# Reading the interface between a minibinder and a DUF1642 protein

The target was a DUF1642 domain-containing protein.

Target sequence: MKRDEAVQKLVTVGHLSMAHAEDLYDSIIPKPVVKQYVADWYEEIKGEFYLNLHYLAWDMFENLDEDACEPKKALEDDLTRWYRKNKNAITTLVNMHQFGYEVEKEKRYTVRFKGLCDKNIYLTANLFRNFWKIKEDIDGCEGTVHTRKELEDAGFGWVFDCPGVEVEEVDE

Starting minibinder: NPKAERRVERLMDAAEHFTQKARALIARLASGEDLSEKRRENIIDQIEILLLLVKLLVNEAIEVIEEEEAAQ

Folding the sequences together gives this model.
């Protein structure tokens, strides 16, 4: 049963408001958490979901490496890479359609330098991330929290495997 | 309802297509071909995906038919 159908039944049979029915459903049924590009594709095609799912799967099977029996690495867009890497991709897409979904929040990190005079010294960026500095953070300094992509784009990708630096994931 | 009939036809055509693909892969497993464990696992994984797709497409076609019958 699709989310929209179940919510409507909660309204009609359960005598709930639409908002209350949606809240109740979402509290019981776990939603897949997916990357933005998966969500974007799903939203584009959901009107004919099962047929469009079939076309996606057809493309993957037409591009199967017959010798290895796995999708060819030459498939280049984000969605097809996600499908190839994710054995449960079909099930995830079906669950998005049945239960709804949430978009994955990008992981964020602080980068702290070890061994310096007991100070909390962080890699810090300005608002536009075009100026970077090392700064002591006493009062929760702006710009000390970064995504992996932001760090890599600025030339700091090496921090993730550097023993002199402590990279700590920030809770939401 | 011609729209519903066309939709069922498309869903069942897709299901038939994936069924034939699954049969070809099953035949490959049964053929005595010298397959590595990794390749055998990949073939089995692809068969499982194909059968899931067939089930999903057939179930959607049945739902379309039932919705049309309820609308009468």
């Amino acid at each position: 049963m699709k989310r929209d159908e179940a919510v409507q039944k909660l309204v009609t049979v359960g005598h709930l408001s639409m908002a209350h029915a949606e809240d109740l459903y979402d509290s019981i049924i776990p939603k897949p958490v997916v990357k933005q590009y998966v969500a974007d594709w799903y939203e584009e095609i959901k009107g004919e979901f099962y047929l469009n799912l079939h076309y996606l799967a057809w493309d993957m099977f037409e591009n199967l490496d017959e010798d290895a029996c796995e999708p060819k690495k030459a498939l280049e867009d984000d969605l097809t890479r996600w499908y190839r890497k994710n054995k449960n991709a079909i099930t995830t897409l079906v669950n998005m359609h049945q239960f709804g979904y949430e978009v994955e929040k990008e992981k964020r990190y602080t980068v702290r330098f070890k061994g310096l005079c007991d100070k909390n010294i962080y890699l810090t960026a300005n608002l536009f991330r075009n100026f970077w500095k090392i700064k002591e953070d006493i009062d929760g300094c702006e710009g000390t929290v970064h995504t992996r992509k932001e760090l890599e784009d600025a030339g700091f990708g090496w921090v993730f495997d550097c023993p002199g630096v402590e990279v700590e994931e920030v809770d939401e | 309802n011609p729209k519903a009939e066309r939709r069922v036809e498309r869903l069942m055509d897709a299901a038939e297509h994936f069924t034939q693909k699954a049969r070809a892969l099953i035949a490959r497993l049964a053929s005595g071909e010298d397959l590595s464990e990794k390749r055998r696992e990949n073939i089995i994984d692809q068969i499982e995906i194909l059968l899931l797709l067939v089930k999903l497409l057939v179930n959607e076609a049945i739902e379309v038919i039932e919705e049309e019958e309820a609308a009468q």

All structures and outcomes described here were computed predictions, and none was measured in an experiment.

## The inner faces of the two helices

The first variant combined Ala14Leu, Arg39Ala and Leu57Gln, and it was a poorer predicted binder than the starting design, which served as the baseline. In that design, binder Ala14 on helix 1 rested against target His54. On helix 2, Leu57 lay against target Tyr50 and His54, and Arg39 hydrogen-bonded to the backbone of target Asp67. The variant could not be placed reliably on the target, so its contacts were unknown. Crowding, a lost hydrogen bond or weaker hydrophobic packing could each have contributed.

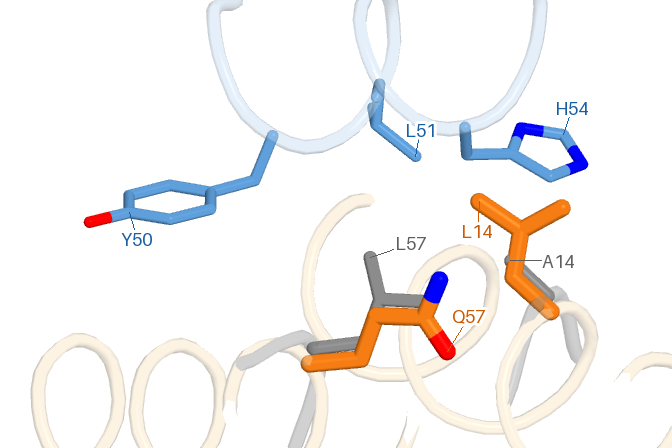
Ala14Leu and Leu57Gln are overlaid on the baseline pose near target Tyr50, Leu51 and His54, with old side chains gray, new ones orange and target residues blue. Throughout, dashed lines are the polar contacts of just the one model drawn; the discussion ignores those that don't recur across predictions.

Leu11Arg, Leu25Val and Gln46Glu together ranked far worse than the baseline. Binder Leu11 had packed against target Leu51, and Gln46 against target Phe61 and Leu64, whereas Leu25 only grazed target Cys69. Again, no dependable pose emerged. Two of the mutations put charges where the binder had met hydrophobic side chains, and the cost of stripping water from those charges was a plausible, though unisolated, cause.

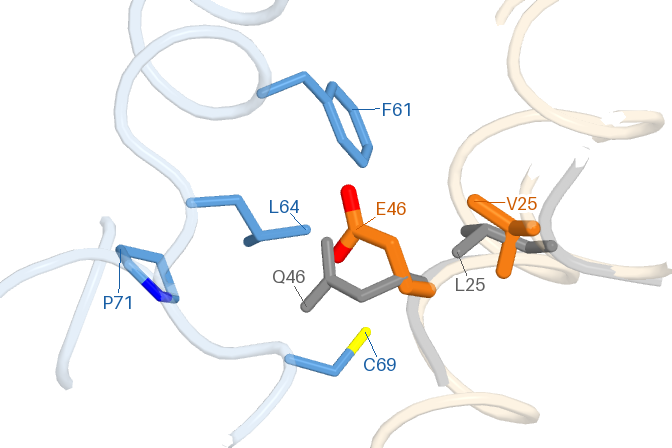
Gln46Glu and Leu25Val are overlaid on the baseline pose beside target Phe61, Leu64 and Cys69.

Asn42Phe left the ranking about where it was. The binder's asparagine had hydrogen-bonded to the backbone of target Ala68 and touched Cys69, both in a loop. Phenylalanine, unable to make that bond, lay against target Leu64 and Cys69. Nearby, binder Lys38 gained contact with target Cys69, while Arg39 lost its bond to the target backbone. Added packing seemed to offset the lost polar contacts, and the mutation was not kept.

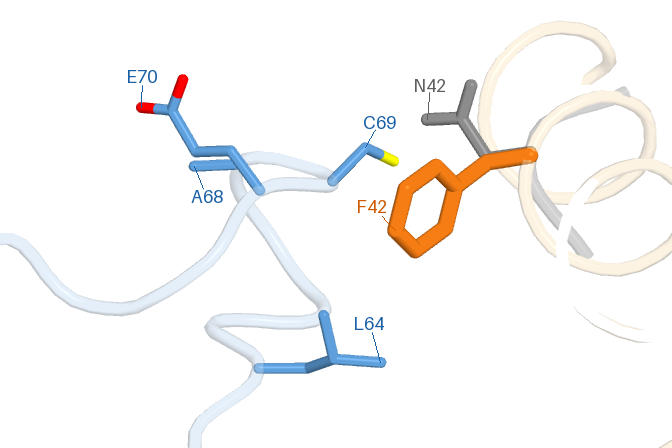
Asn42Phe is shown with target Leu64, Ala68, Cys69 and Glu70.

## Around target His54 and Phe61

With Lys21Asn, the design came out behind in the prediction. Binder Lys21 had only brushed target Phe61, and the variant had no trustworthy pose, so the contacts did not explain the result. Asparagine is shorter than lysine, uncharged and less comfortable in a helix, and any of these differences might have mattered.

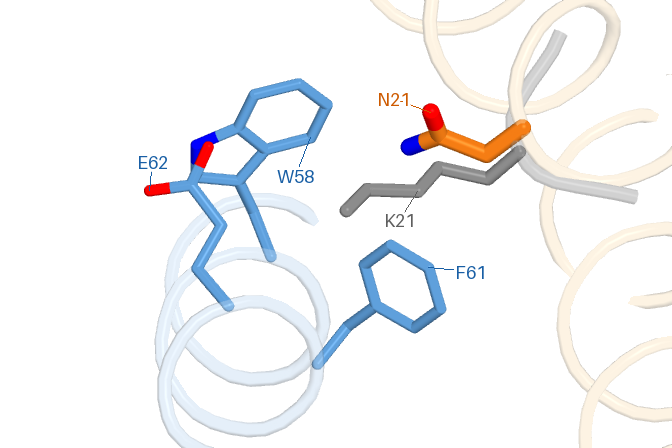
Lys21Asn is shown near target Trp58, Phe61 and Glu62.

Ala14Leu, now on its own, was predicted to impair binding. Binder Ala14 had presented just a methyl group to target His54. The leucine's contacts could not be read because the binder's placement was uncertain, but too little room for a larger side chain was a reasonable inference. This mutation was therefore enough to lower the ranking, although that did not show its partners in the first variant to be harmless.

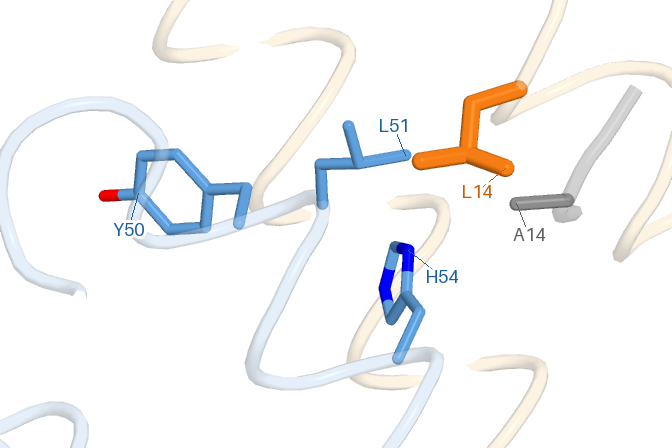
Ala14Leu is shown beside target Tyr50, Leu51 and His54.

A variant carrying Leu11Met, Phe18Thr and Ile49Tyr ranked worse. In the baseline, binder Leu11 met target Leu51, Phe18 spread across target His54, Ala57, Trp58 and Phe61, and Ile49 also leaned on that Phe61. The prediction offered no reliable arrangement for the new complex. Threonine may have given up packing without replacing it, or tyrosine may have been too bulky, but the effects of the three mutations could not be separated.

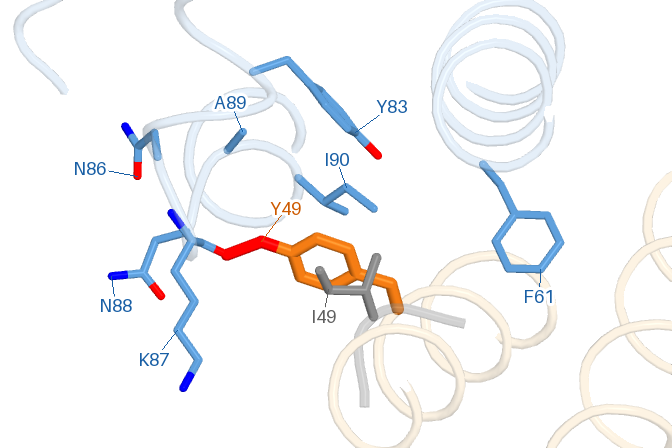
Ile49Tyr is shown with target residues including Phe61, Tyr83, Lys87 and Ile90.

## The target's loops and the interface edges

Arg7Tyr, Arg39Tyr and Asp45Glu together gave a better predicted binder. At binder position 7, a salt bridge to target Glu48 gave way to tyrosine packing against target Leu51, and binder Arg10 took over the salt bridge. Binder Arg39 had engaged target Asp67, whereas Tyr39 lay along Asp67, Ala68 and Cys69 and hydrogen-bonded to the backbone of Glu66 in the same loop. Binder Glu45 preserved the aspartate's salt bridge to target Lys87, while Leu56 lost touch with target Tyr50.

Tyrosine offers both a broad ring and a hydroxyl, which may have suited a loop with accessible backbone, but no single mutation could be credited. All three were carried into the new baseline.

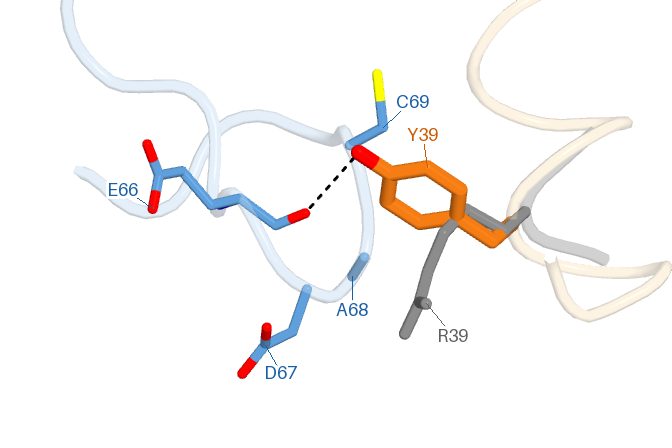
Arg39Tyr is shown beside target Glu66, Asp67, Ala68 and Cys69.

Against this baseline, Glu60Arg ranked worse. Both side chains at binder position 60 packed against target Tyr50, so the local contact gave no clear explanation. Further away, binder Arg10 exchanged its salt bridge with target Glu48 for a hydrogen bond to target Tyr55, and binder Lys21 paired with target Glu62. The charge reversal may have acted through such wider rearrangements.

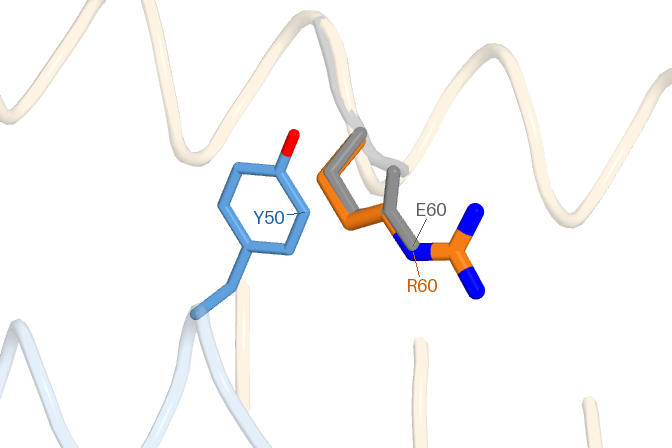
Glu60Arg is shown next to target Tyr50.

## The aromatic patch of target His54, Trp58 and Phe61

Leu50Ile came out roughly level with the baseline and was not retained. Either isomer at binder position 50 packed against target Phe61, as might be expected of side chains so alike in size and chemistry. Elsewhere, binder Lys21 and Arg28 gained salt bridges to target Glu66 and Asp67, respectively, while binder Tyr39 and Asn42 lost their hydrogen bonds to the loop backbone. These changes may have roughly cancelled.

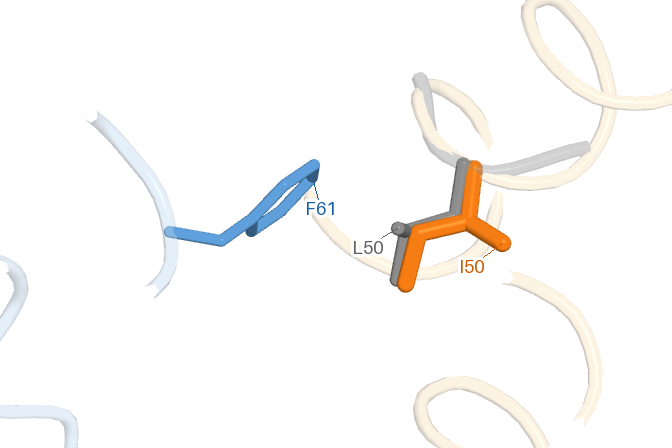
Leu50Ile is shown next to target Phe61.

The combination of Lys21Phe, Leu50Trp and Glu60Ile came out far behind. Binder Lys21 had lightly touched target Trp58, Phe61 and Leu64, Leu50 had rested on that same Phe61, and Glu60 on target Tyr50. No credible bound pose was obtained. Two large rings introduced near Phe61 might have overfilled the space, though the removal of two charged side chains could also have contributed.

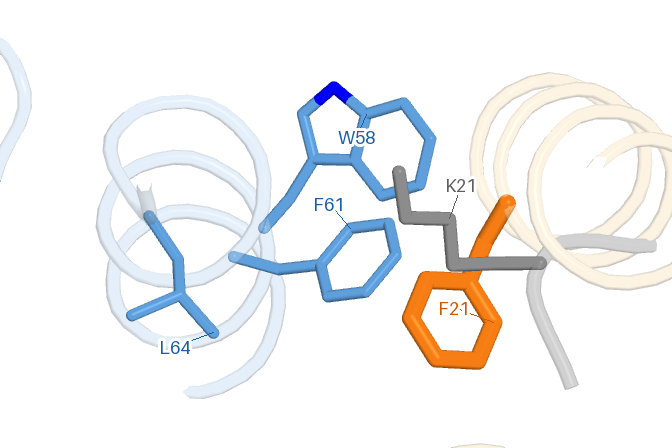
Lys21Phe is shown with target Trp58, Phe61 and Leu64.

His17Tyr alone produced a far poorer predicted binder. The binder's histidine had contacted target Trp58, and tyrosine kept that contact and added a hydrogen bond to it. However, binder Phe18 lost its packing against target Phe61, and binder Tyr39 and Asn42 both lost interactions with target Ala68, although Arg28 gained a salt bridge to target Glu66. The larger ring may have shifted how the binder sat, showing why a new hydrogen bond has to be weighed against the whole interface.

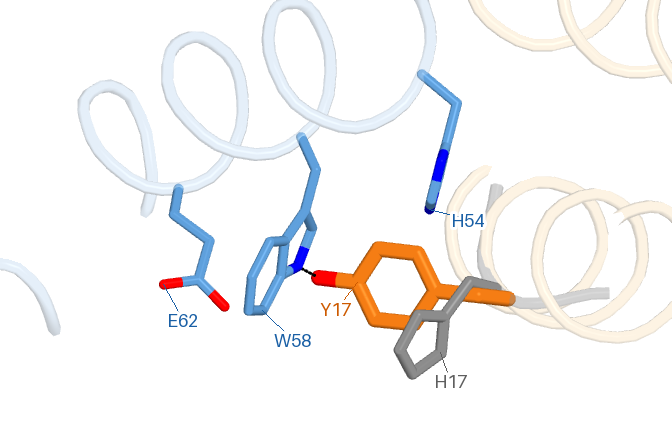
His17Tyr is shown near target His54, Trp58 and Glu62.

Phe18Asp was predicted to improve binding. The binder's phenylalanine had covered target His54, Ala57, Trp58 and Phe61, while aspartate instead hydrogen-bonded to His54 and Trp58. At the loop, binder Arg28 gained a salt bridge to target Glu66, and Lys38 reached target Cys69. Binder Tyr39 moved its hydrogen bond from the backbone of target Glu66 to the side chain and let go of Asp67 and Ala68.

Histidine and tryptophan are aromatic, but their rings also carry NH groups that can donate hydrogen bonds. A suitably placed acceptor apparently served this site better than a hydrophobic ring. The threonine tried earlier had a different reach and came with other mutations, so it did not contradict that reading. Asp18 became part of the baseline.

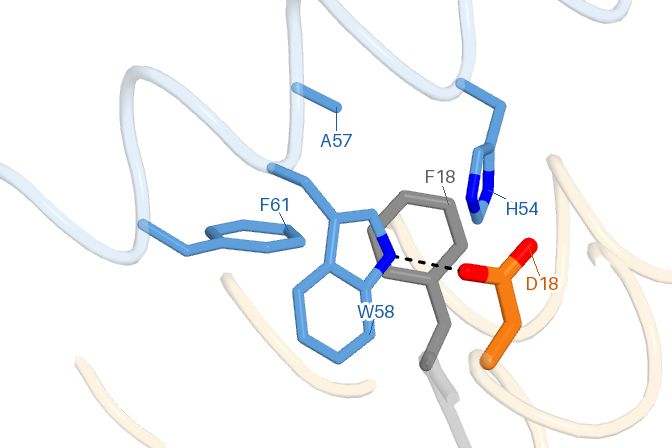
Phe18Asp is shown with target His54, Ala57, Trp58 and Phe61.

## Along the target helix from Tyr50 to Phe61

Arg10Phe, Ala14Gln and Leu56Val together ranked worse than the updated baseline. Binder Phe10 still touched target Leu51 but could not keep arginine's salt bridge to Glu48. Binder Gln14 added a hydrogen bond to the existing contact with target His54, and Val56 met target Tyr50 and Val94 as leucine had. Despite some gains elsewhere, binder Tyr7 and Leu11 both came away from target Leu51, and Tyr39 lost its bond to target Glu66. The changes at positions 10 and 14 may have displaced helix 1, which would fit the earlier result with Ala14Leu.

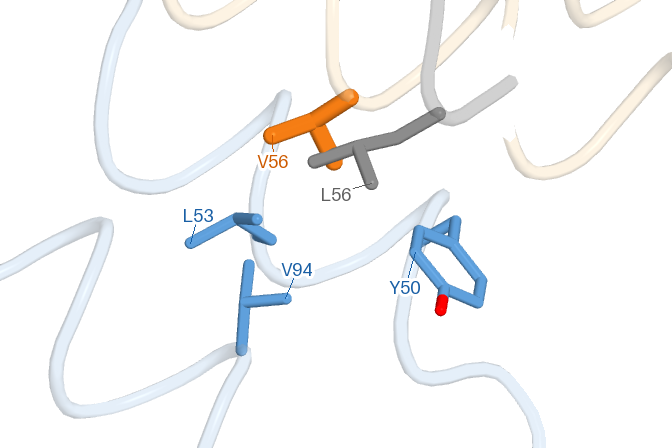
Leu56Val is shown among target Tyr50, Leu53 and Val94.

The prediction placed a variant with His17Asp, Asp18Phe and Tyr39Gln behind the baseline. Binder His17 had by now only skimmed target Trp58, whereas Asp17 packed against it and hydrogen-bonded to target His54. Restoring binder Phe18 brought back its broad packing at the expense of the hydrogen bonds to target His54 and Trp58. Binder Gln39 bonded to the backbone of target Asp67, replacing tyrosine's contacts with Glu66 and Cys69. The result agreed with a preference for aspartate at position 18, although the other mutations might have shared responsibility.

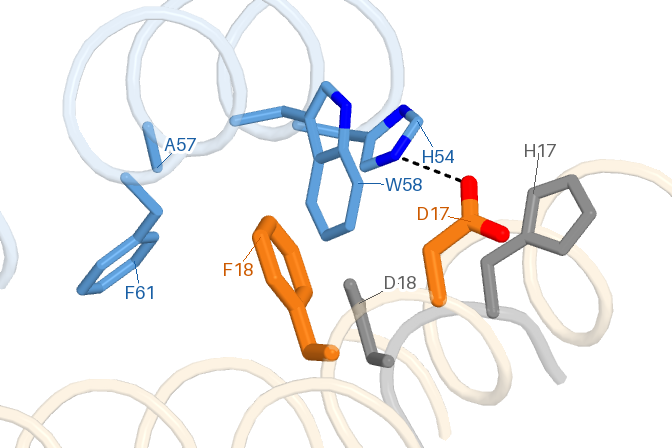
Asp18Phe and His17Asp are shown with target His54, Ala57, Trp58 and Phe61.

Asp18Asn, Gln46Val and Leu56Ile made little difference to the ranking and were not adopted. Binder Asn18 kept the hydrogen bonds to target His54 and Trp58, Val46 kept the contact with target Phe61, and Ile56 still met target Tyr50 and Val94. Some packing shifted elsewhere, and binder Glu67 came near the like-charged target Glu5. That a neutral amide was tolerated suggested that hydrogen bonding mattered more than charge at position 18, though the mutations might have offset one another.

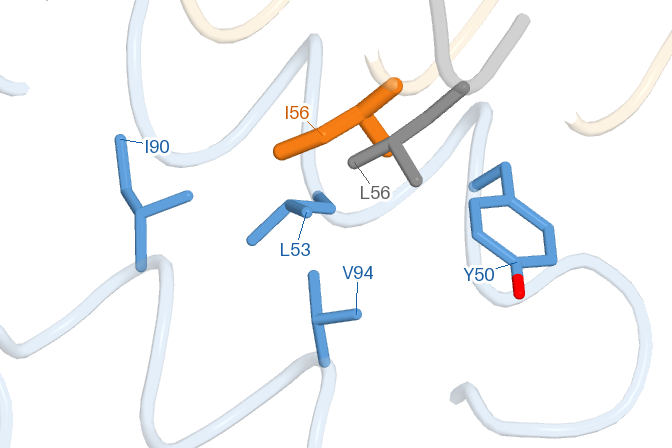
Leu56Ile is shown among target Tyr50, Leu53, Ile90 and Val94.

## The interface as a whole

The best design overall carried Arg7Tyr, Phe18Asp, Arg39Tyr and Asp45Glu. It ranked far better than the start, and its interface was predicted with confidence.

Final sequence: NPKAERYVERLMDAAEHDTQKARALIARLASGEDLSEKYRENIIEQIEILLLLVKLLVNEAIEVIEEEEAAQ

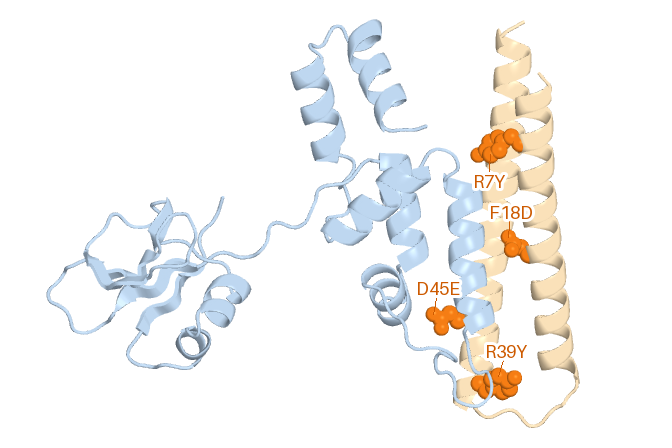
The whole final complex is shown with the target pale blue, the binder pale orange and the side chains that differ from the start as orange spheres.

On binder helix 1, the predictions favored a compact hydrogen-bond acceptor at position 18, facing target His54 and Trp58. Aspartate had the direct support, and asparagine was tolerated in combination. Around it, they favored keeping the small Ala14, His17 and Lys21. Binder Tyr7, Arg10 and Leu11 covered target Leu51, with the arginine also pairing with target Glu48.

On helix 2, the favored design used medium-sized aliphatic side chains: Ile49 and Leu50 against target Phe61, and leucines 52, 53, 56 and 57 across target Tyr50, Leu53, His54, Ile90 and Val94. Binder Glu60 flanked target Tyr50, while binder Tyr39, joined by Arg28 from helix 1, held target Glu66 in the loop. Support for Tyr7, Tyr39 and Glu45 applied only to the group.

The clearest things to avoid, each tested alone, were leucine at binder position 14, tyrosine at 17, asparagine at 21 and arginine at 60. Less directly, the predictions argued against new charges facing target Leu51 or Phe61 and against extra bulky rings around Phe61. They favored a closely fitting hydrophobic surface with a polar partner for the target's histidine and tryptophan.